A minibinder for the bacillibactin transport regulator

The target was the bacillibactin transport regulator from Parabacteroides distasonis: MSQIVDNLADTTSQIKRIDAAIQRIYITPQISVNELSSIACLSKKQFERLFHSFVGINPKEYTRIVRFQKALAQMQHQAGKEINQAQIAYASGYADQSHFIREFKKFCGYTPMSLLKVSNPYSDLFTNPI
The binder, a minibinder, began as this sequence: SEEEKEKFKFFIDAFGALYLIKELLEHADLSEDKRKELEDLKKEVKKMLRDVRKGKTKDYKKLAKEAKDILEYVMDHFFLKKQ

Here is the predicted structure of the unmutated complex.
Amino acid sequence: MSQIVDNLADTTSQIKRIDAAIQRIYITPQISVNELSSIACLSKKQFERLFHSFVGINPKEYTRIVRFQKALAQMQHQAGKEINQAQIAYASGYADQSHFIREFKKFCGYTPMSLLKVSNPYSDLFTNPI
Amino acid sequence: SEEEKEKFKFFIDAFGALYLIKELLEHADLSEDKRKELEDLKKEVKKMLRDVRKGKTKDYKKLAKEAKDILEYVMDHFFLKKQ
Repeated sequence: MSQIVDNLADTTSQIKRIDAAIQRIYITPQISVNELSSIACLSKKQFERLFHSFVGINPKEYTRIVRFQKALAQMQHQAGKEINQAQIAYASGYADQSHFIREFKKFCGYTPMSLLKVSNPYSDLFTNPI
Repeated sequence: SEEEKEKFKFFIDAFGALYLIKELLEHADLSEDKRKELEDLKKEVKKMLRDVRKGKTKDYKKLAKEAKDILEYVMDHFFLKKQ
């Protein structure tokens, strides 16, 4: 068996597996690396190496970024409305509201509600004038 | 109001861009050219945030578009495919 020939065929299959993993993360951002590797029929180590070699970032960090991107989109959809942090967390693939708030604050320096107050200071004033 | 919505959208996309740039700089394999490009975009977004916080600009619709364009550029060229 020629390892070089098998590697070329495996490279085409590997590209398809990584494309499928990326699509799966986007659809189901709560998915674990263990689940992704199982779907790809690879060990966790093999999957992590393969994903990193083609994408340039490990799958755990990629998934965290996808969750955050989805949360940003949800917050923009709720602009000018009453923000539902629990709904945003679940829709974006976070385990719960607390997980979402911690991740958001870690990267933005503000909780989601604190950021709303900085960017939209009159929302509380509109509800309190009486 | 429309102004408050555009200001909120600006902050969301500006912090979103900074977050993605930070994650890429820390965790991704980047060429020197791509690393330099991300550092320059980070400086641009930080300047936009500083100008808004200091009241130097109130054109939030333009800023929101600029922040969105930077965020989409980073996603398209460094991380995710769009459409």
Every structure and every binding outcome described here was computed; none was measured.

The first variant carried two mutations, G16F and A28T. In the starting design, which served as the first template, G16 on the binder's first helix came only marginally near the target's F68 and L72, and A28, in the loop after that helix, just grazed the target's G56. For the G16F, A28T variant, binding was predicted to be weaker than the template's, and neither mutation was kept. The model gave no reliable placement for the new side chains. One plausible reason is size, since a phenylalanine needs far more room than a glycine at a close-fitting surface.

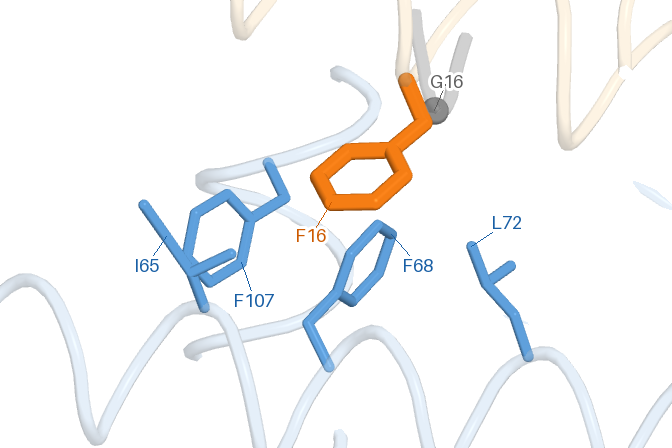
G16F on the binder, with the old side chain gray, the new one orange, and the target's I65, F68, L72 and F107 blue. Each close-up shows one of several predicted models, with close polar atoms joined by dashes; the text follows the consensus of the predictions, so the two can differ.

The next variant combined F11M and H27R, both on the first helix. F11 rested against the target's S119, and H27 lay against I57 and E61. Entry for the F11M, H27R variant: impaired binder, by prediction. The template stayed as it was. No trustworthy pose was available, so the contacts cannot explain the result. An arginine near the acidic E61 might have looked favorable on charge alone, but that pairing was not enough to carry this variant.

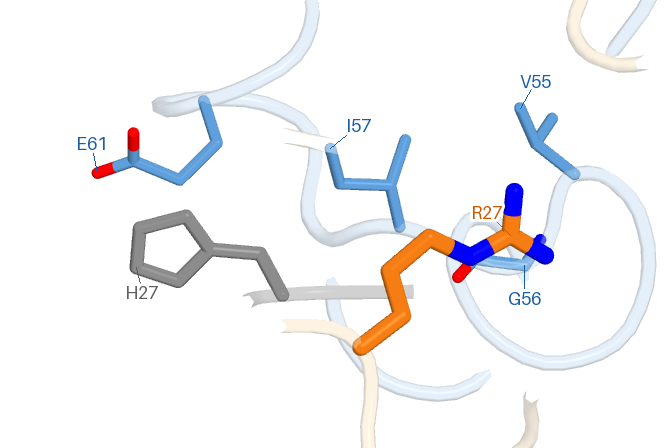
H27R set into the template's pose, with the target's V55, G56, I57 and E61.

A single mutation followed, L80F, in the binder's C-terminal tail. L80 had touched the target's Y62. As far as binding the target goes, L80F was predicted to be beneficial, and it entered the template. F80 lay against I22 and V55, and its backbone formed a hydrogen bond with that of V55. Elsewhere, F11 moved from S119 to L115, K22 reached F107, D29 met H52, and M75 let go of Q69. The likely reason is that a larger, aromatic side chain covered more of this nonpolar patch.

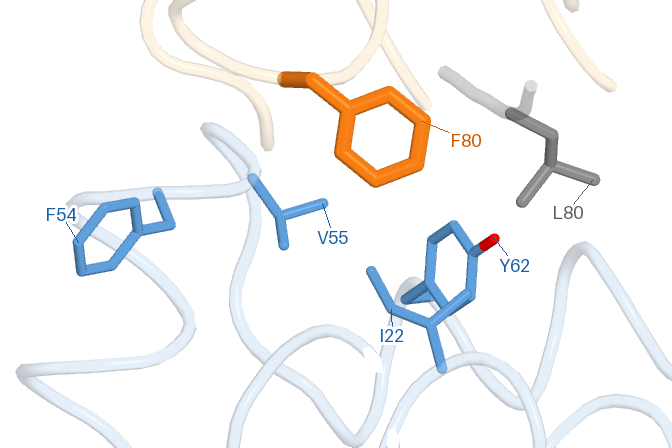
L80F, with the earlier binder laid onto the new pose and the target's I22, F54, V55 and Y62.

Next came F11Y with G16V. In the template F11 now sat on the target's L115, while the backbone of G16 made a hydrogen bond to Q69. With F11Y and G16V, predicted binding weakened greatly, and both mutations were dropped. The new side chains could not be placed with confidence. Valine's added bulk may have disturbed the close approach of the backbone at position 16, though the two mutations were never separated.

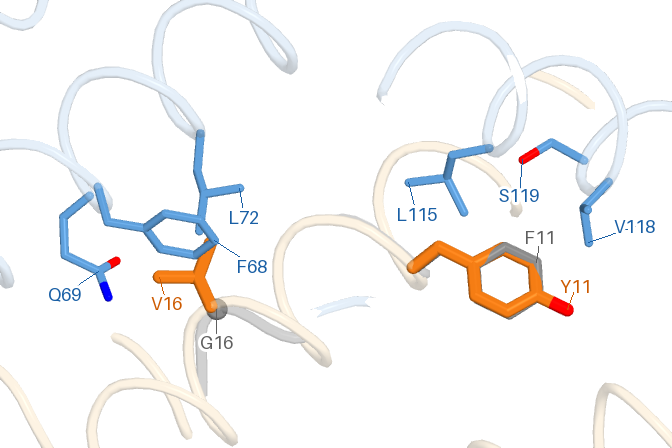
F11Y and G16V set into the template's pose, with the target's F68, Q69, L72, L115, V118 and S119.

R53K was tried alone, on the second helix, where R53 had made no lasting contact with the target. For the R53K variant, binding was expected to be stronger than the template's, and the lysine was carried forward. K53 came only lightly near the target's Y110. Both residues are positively charged, and so slight a contact does not account for the gain.

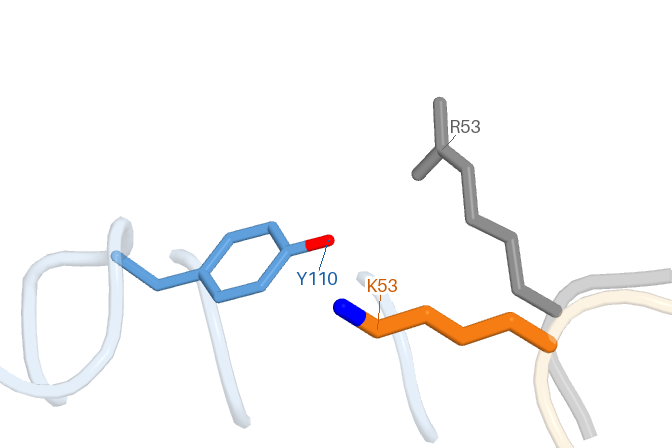
R53K on the binder's second helix, with the target's Y110.

The following variant joined F11M to I12L. F11 touched the target's L115 and V118, and I12 touched L72, M75 and Q76. Entry for the F11M, I12L variant: improved binder, as predicted, and both mutations joined the template. M11 kept only L115, and L12 kept M75 and Q76. The contacts had thinned, so they do not explain the improvement. Both positions did stay nonpolar, as their surroundings would suggest. F11M had appeared earlier in a losing pair, so its effect depended on its company or on the template around it.

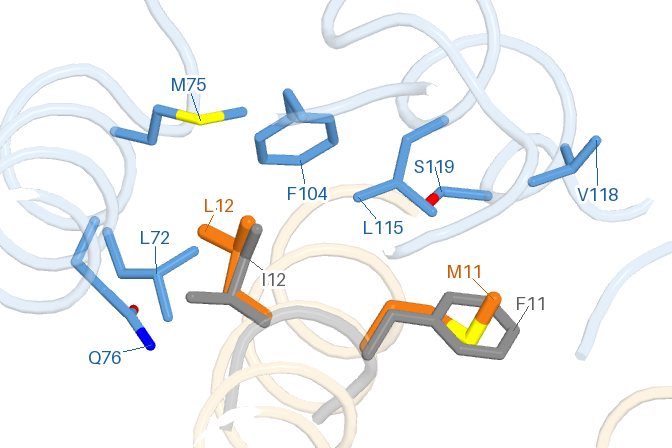
I12L and F11M, with the target's L72, M75, Q76, F104, L115, V118 and S119.

Three mutations came together in F15L, H27Y and K82F. F15 packed among the target's F107, C108, L115 and I130; H27 lay on I57 and E61; K82, in the tail, had no steady partner. As far as binding the target goes, the trio was predicted to be beneficial, and all three were kept. L15 held F107 and C108 and added L125, Y27 kept both of its neighbors, and F82 settled against I18 and F54. An aromatic ring probably suited that greasy spot better than a charged lysine, but the gain cannot be divided among the three.

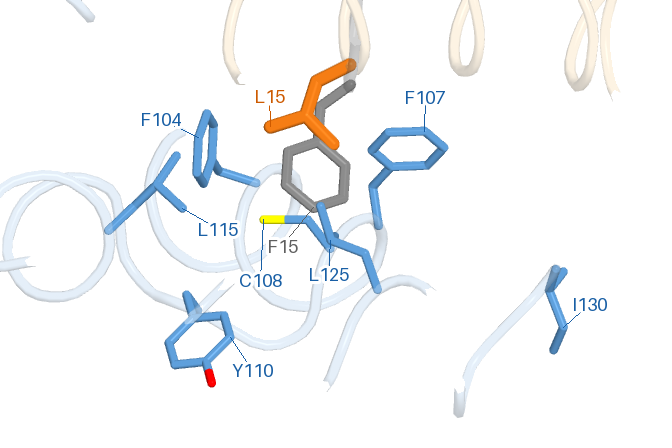
F15L, with the target's F104, F107, C108, Y110, L115, L125 and I130.

K7A and Y27H were then tested together on the first helix. K7 touched the target's Y122, and Y27 covered I57 and E61. With K7A and Y27H, binding was predicted to weaken, and the template was left alone. A7 met P121 and F126, H27 retained I57 but not E61, and the binder shifted on the surface, with L15 losing F107 and L125. Histidine's smaller ring may have covered less of the surface than tyrosine's, although K7A could equally have contributed.

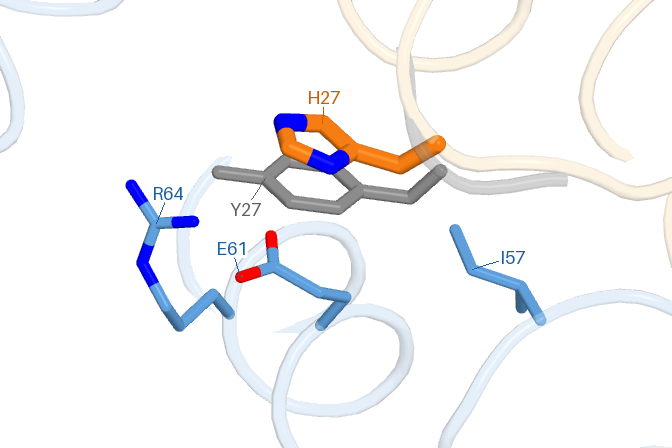
Y27H, with the target's I57, E61 and R64.

L71R changed one residue on the third helix, where L71 only skimmed the target's Q69. For the L71R variant, binding was expected to be on par with the template's, so the mutation was not adopted. R71 also did no more than skim Q69. Small rearrangements elsewhere included the loss of L125 by both L15 and L49. With the local contact essentially unchanged, a neutral result was unsurprising.

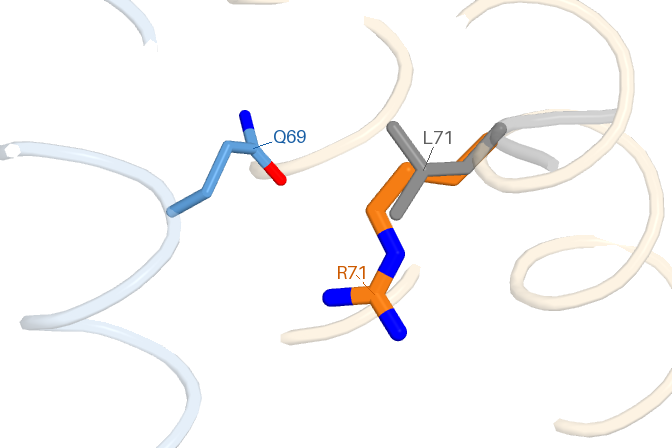
L71R on the binder's third helix, with the target's Q69.

The next pair was L12M and F79Y. L12 sat on the target's M75 and Q76, and F79, near the start of the tail, covered V55, I57 and Y62. Entry for the L12M, F79Y variant: severely impaired binder, as predicted. Neither mutation was kept. M12 actually touched more residues, namely L72, M75, F104 and L115, while Y79 gave up V55 and I57 and took I65. The added hydroxyl may have fitted poorly in this nonpolar pocket, but the pair was not split.

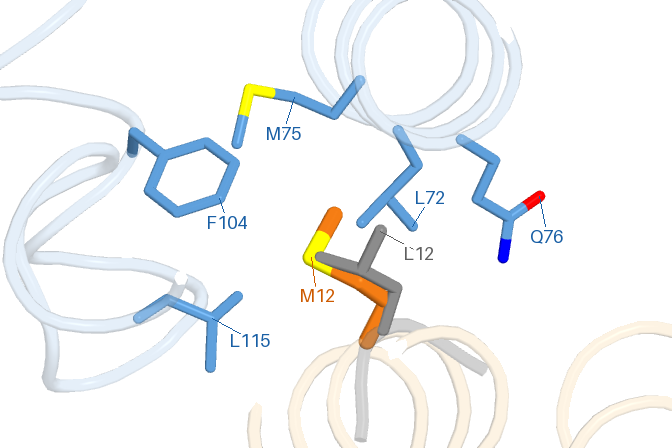
L12M, with the target's L72, M75, Q76, F104 and L115.

A28L and F80M were combined next. A28 lightly brushed the target's G56 and I57, while F80 packed on V55 and shared a backbone hydrogen bond with it. As far as binding the target goes, the pair was predicted to be strongly detrimental, and the template did not change. L28 pressed on G56, and M80 turned to Y26, giving up V55. The backbone hydrogen bond from G16 to Q69 also disappeared. A bulkier residue at position 28 may have pushed the loop away from its close fit.

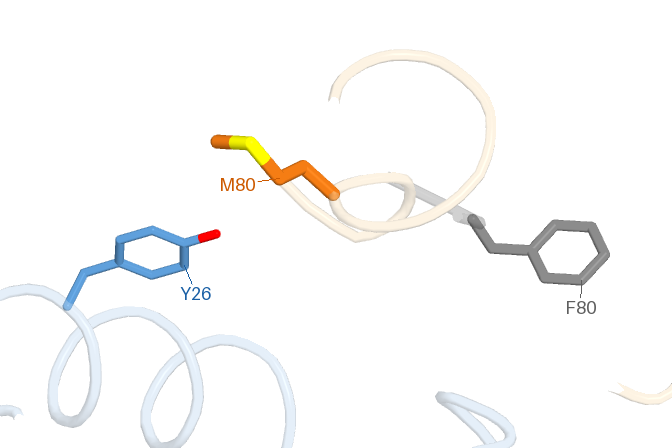
F80M, with the earlier binder laid onto the new pose and the target's Y26.

Y19R stood alone. In the middle of the first helix, Y19 packed on the target's I65, F68 and F107 and made a hydrogen bond to E103. With Y19R, binding was predicted to weaken sharply, and the tyrosine stayed. R19 kept F107 and bonded to the backbone of K106, but lost I65, F68 and E103. A charged side chain was probably a poor substitute beside so much nonpolar surface.

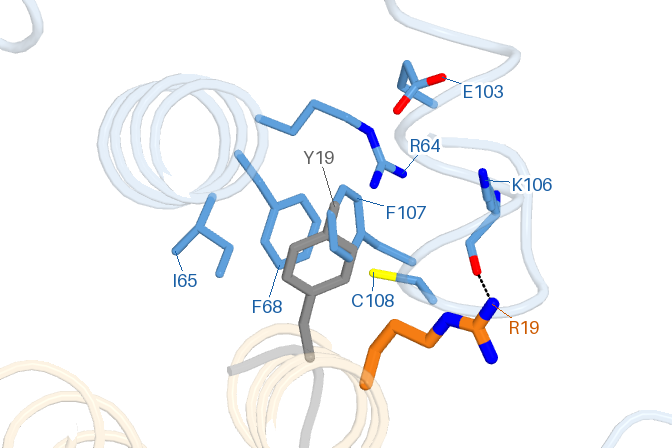
Y19R, with the target's R64, I65, F68, E103, K106, F107 and C108.

K42E and R50K both altered the second helix. K42 hovered by the target's I130, and R50 lay on F126. For the K42E, R50K variant, binding was expected to be on par with the template's, and neither mutation was carried forward. Neither new side chain held a steady contact, while K7 and F8 both gained S119. The likeliest reading is that these charged residues at the edge contributed little.

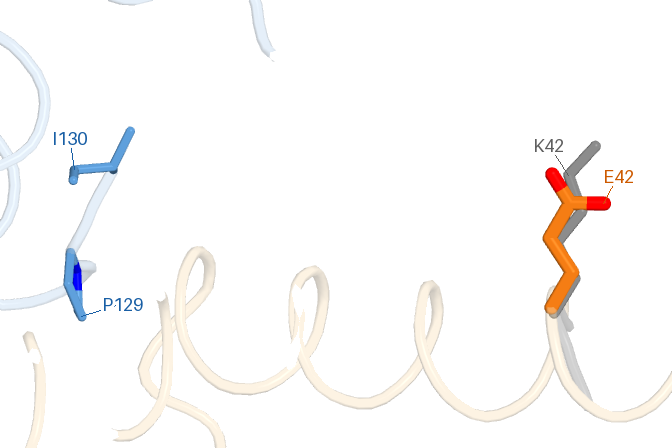
K42E, with the target's P129 and I130.

L15N was paired with K46S. L15 packed on the target's F107, C108 and L125, and K46 made only a passing approach to F126. Entry for the L15N, K46S variant: severely impaired binder, as predicted, and the template was retained. N15 kept C108 alone, S46 touched nothing steadily, and the whole binder shifted, losing the backbone hydrogen bond from G16 to Q69. A polar asparagine was probably ill suited to this nonpolar surface.

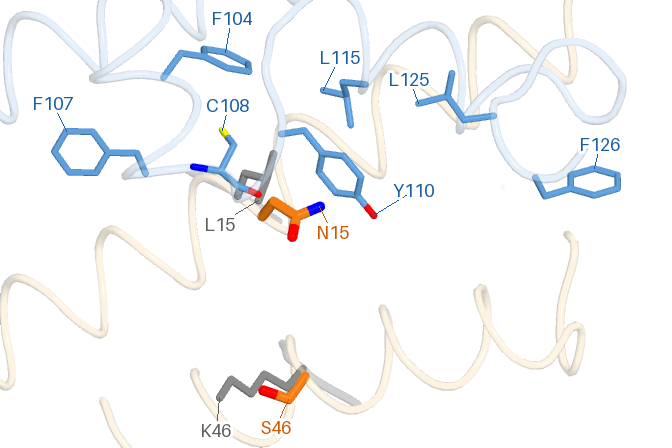
L15N and K46S, with the target's F104, F107, C108, Y110, L115, L125 and F126.

R50I returned to the second helix, where R50 lay on the target's F126. As far as binding the target goes, R50I was predicted to be neutral, and the arginine remained. I50 merely grazed T127, and L49 lost L125. The contact with F126 seems to have been worth little, since lysine at this position had also left the prediction level.

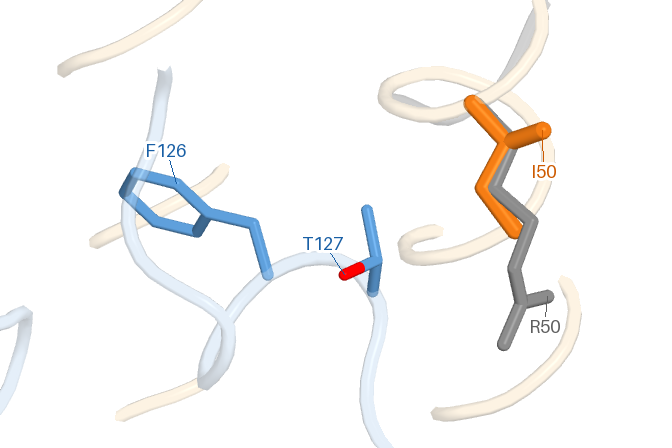
R50I, with the target's F126 and T127.

Y19G and L71R were then made together. Y19 still held the target's I65, F68, F107 and E103, and L71 still only skimmed Q69. With Y19G and L71R, binding was predicted to improve, and both entered the template. G19 was left with a faint approach to F107, but R71 now packed on Q69 and L72 and formed a hydrogen bond to Q69. Because L71R alone had been neutral, the gain needed Y19G, perhaps because removing the large tyrosine let the arginine engage. Y19G was never tried alone.

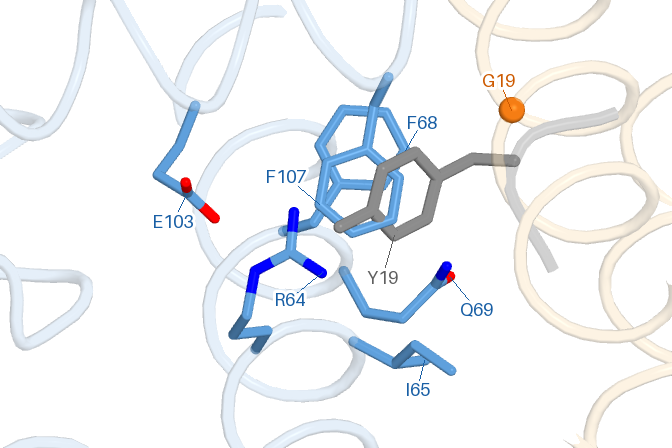
Y19G, with the target's R64, I65, F68, Q69, E103 and F107.

Three mutations followed: F8K, M75N and F79S. F8 was buried against the target's M75, A79, L115, L116 and S119; the binder's own M75 packed on I65 and Q69; F79 covered V55, I57, Y62 and I65. For this variant, binding was expected to be much weaker than the template's, and all three mutations were discarded. K8 kept only a hydrogen bond to the backbone of L116, N75 a hydrogen bond to Q69, and S79 a faint touch on Y62. Polar or small groups had replaced nonpolar ones at three contact points, which probably explains the loss, though not each one's share.

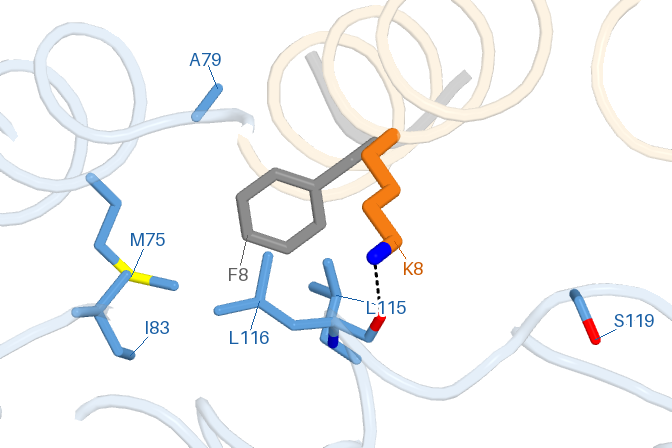
F8K, with the target's M75, A79, I83, L115, L116 and S119.

F8Y, F80I and F82Y were tested as a set. F8 had the same broad contacts as before, F80 lay on the target's I22, and F82 on I15 and F54. Entry for the F8Y, F80I, F82Y variant: equivalent binder, as predicted, so the template stood. Y8 lost only M75, I80 was reduced to slight contact with F54 and V55, and Y82 exchanged its partners for I22 and D19, with a hydrogen bond to D19. Positions 8 and 82 remained aromatic, which may be why the set held its level.

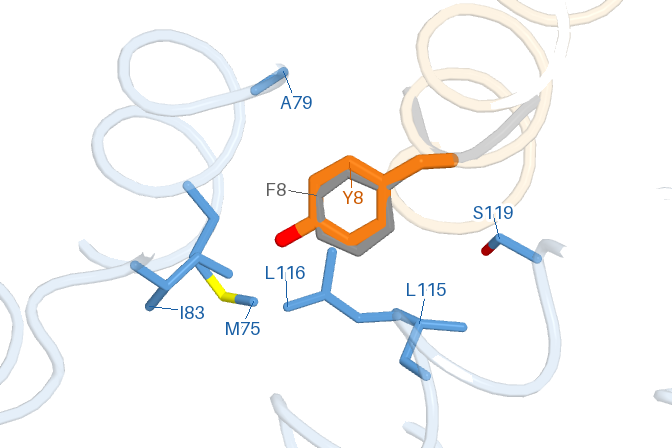
F8Y, with the target's M75, A79, I83, L115, L116 and S119.

The template from the Y19G, L71R variant was therefore the overall best, and its binding was predicted to be far stronger than the starting design's. It carried F11M, I12L, F15L, Y19G, H27Y, R53K, L71R, L80F and K82F: SEEEKEKFKFMLDALGALGLIKELLEYADLSEDKRKELEDLKKEVKKMLRDVKKGKTKDYKKLAKEAKDIREYVMDHFFFKFQ

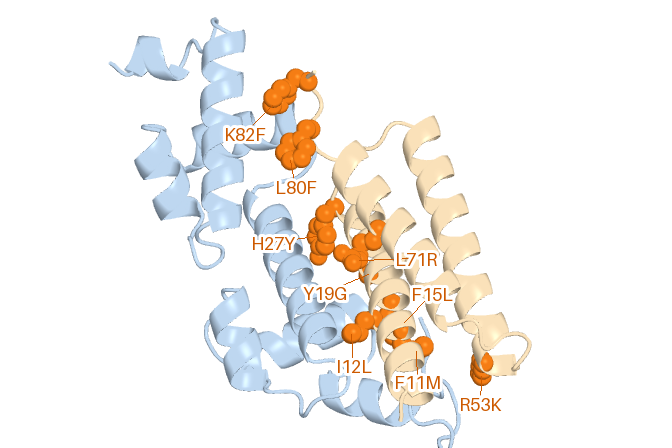
The whole final complex, with the target pale blue, the binder pale orange, and the side chains that differ from the start shown as orange spheres.

Taken together, the predictions favor a binder that presents a nonpolar face on its first helix and an aromatic tail. Position 8 wants an aromatic side chain against the target's M75, A79, L115 and L116; tyrosine was tolerated in a neutral set, whereas lysine appeared in a badly losing one. Positions 11, 12 and 15 favor nonpolar residues near L115, M75 and C108, with methionine, leucine and leucine in the best design. Asparagine at 15 is best avoided, though it was tested only alongside K46S. Tyrosine at 27 suits I57 and E61, as part of a winning trio.

In the tail, phenylalanine at 79 covers V55, I57, Y62 and I65, and variants that replaced it with tyrosine or serine fared far worse, always with other changes present. Phenylalanine at 80 has the clearest support, having helped on its own; isoleucine was tolerated in a neutral set. An aromatic residue at 82 reaches I15 and F54.

Small residues are the safer choice at 16 and 28, since every variant that enlarged either one lost, though never with that change isolated. Position 19 should not carry arginine; glycine there worked together with arginine at 71, which can bond to Q69. Lysine at 53 helped for reasons the contacts do not reveal, while position 50 tolerated several side chains and offers little to gain.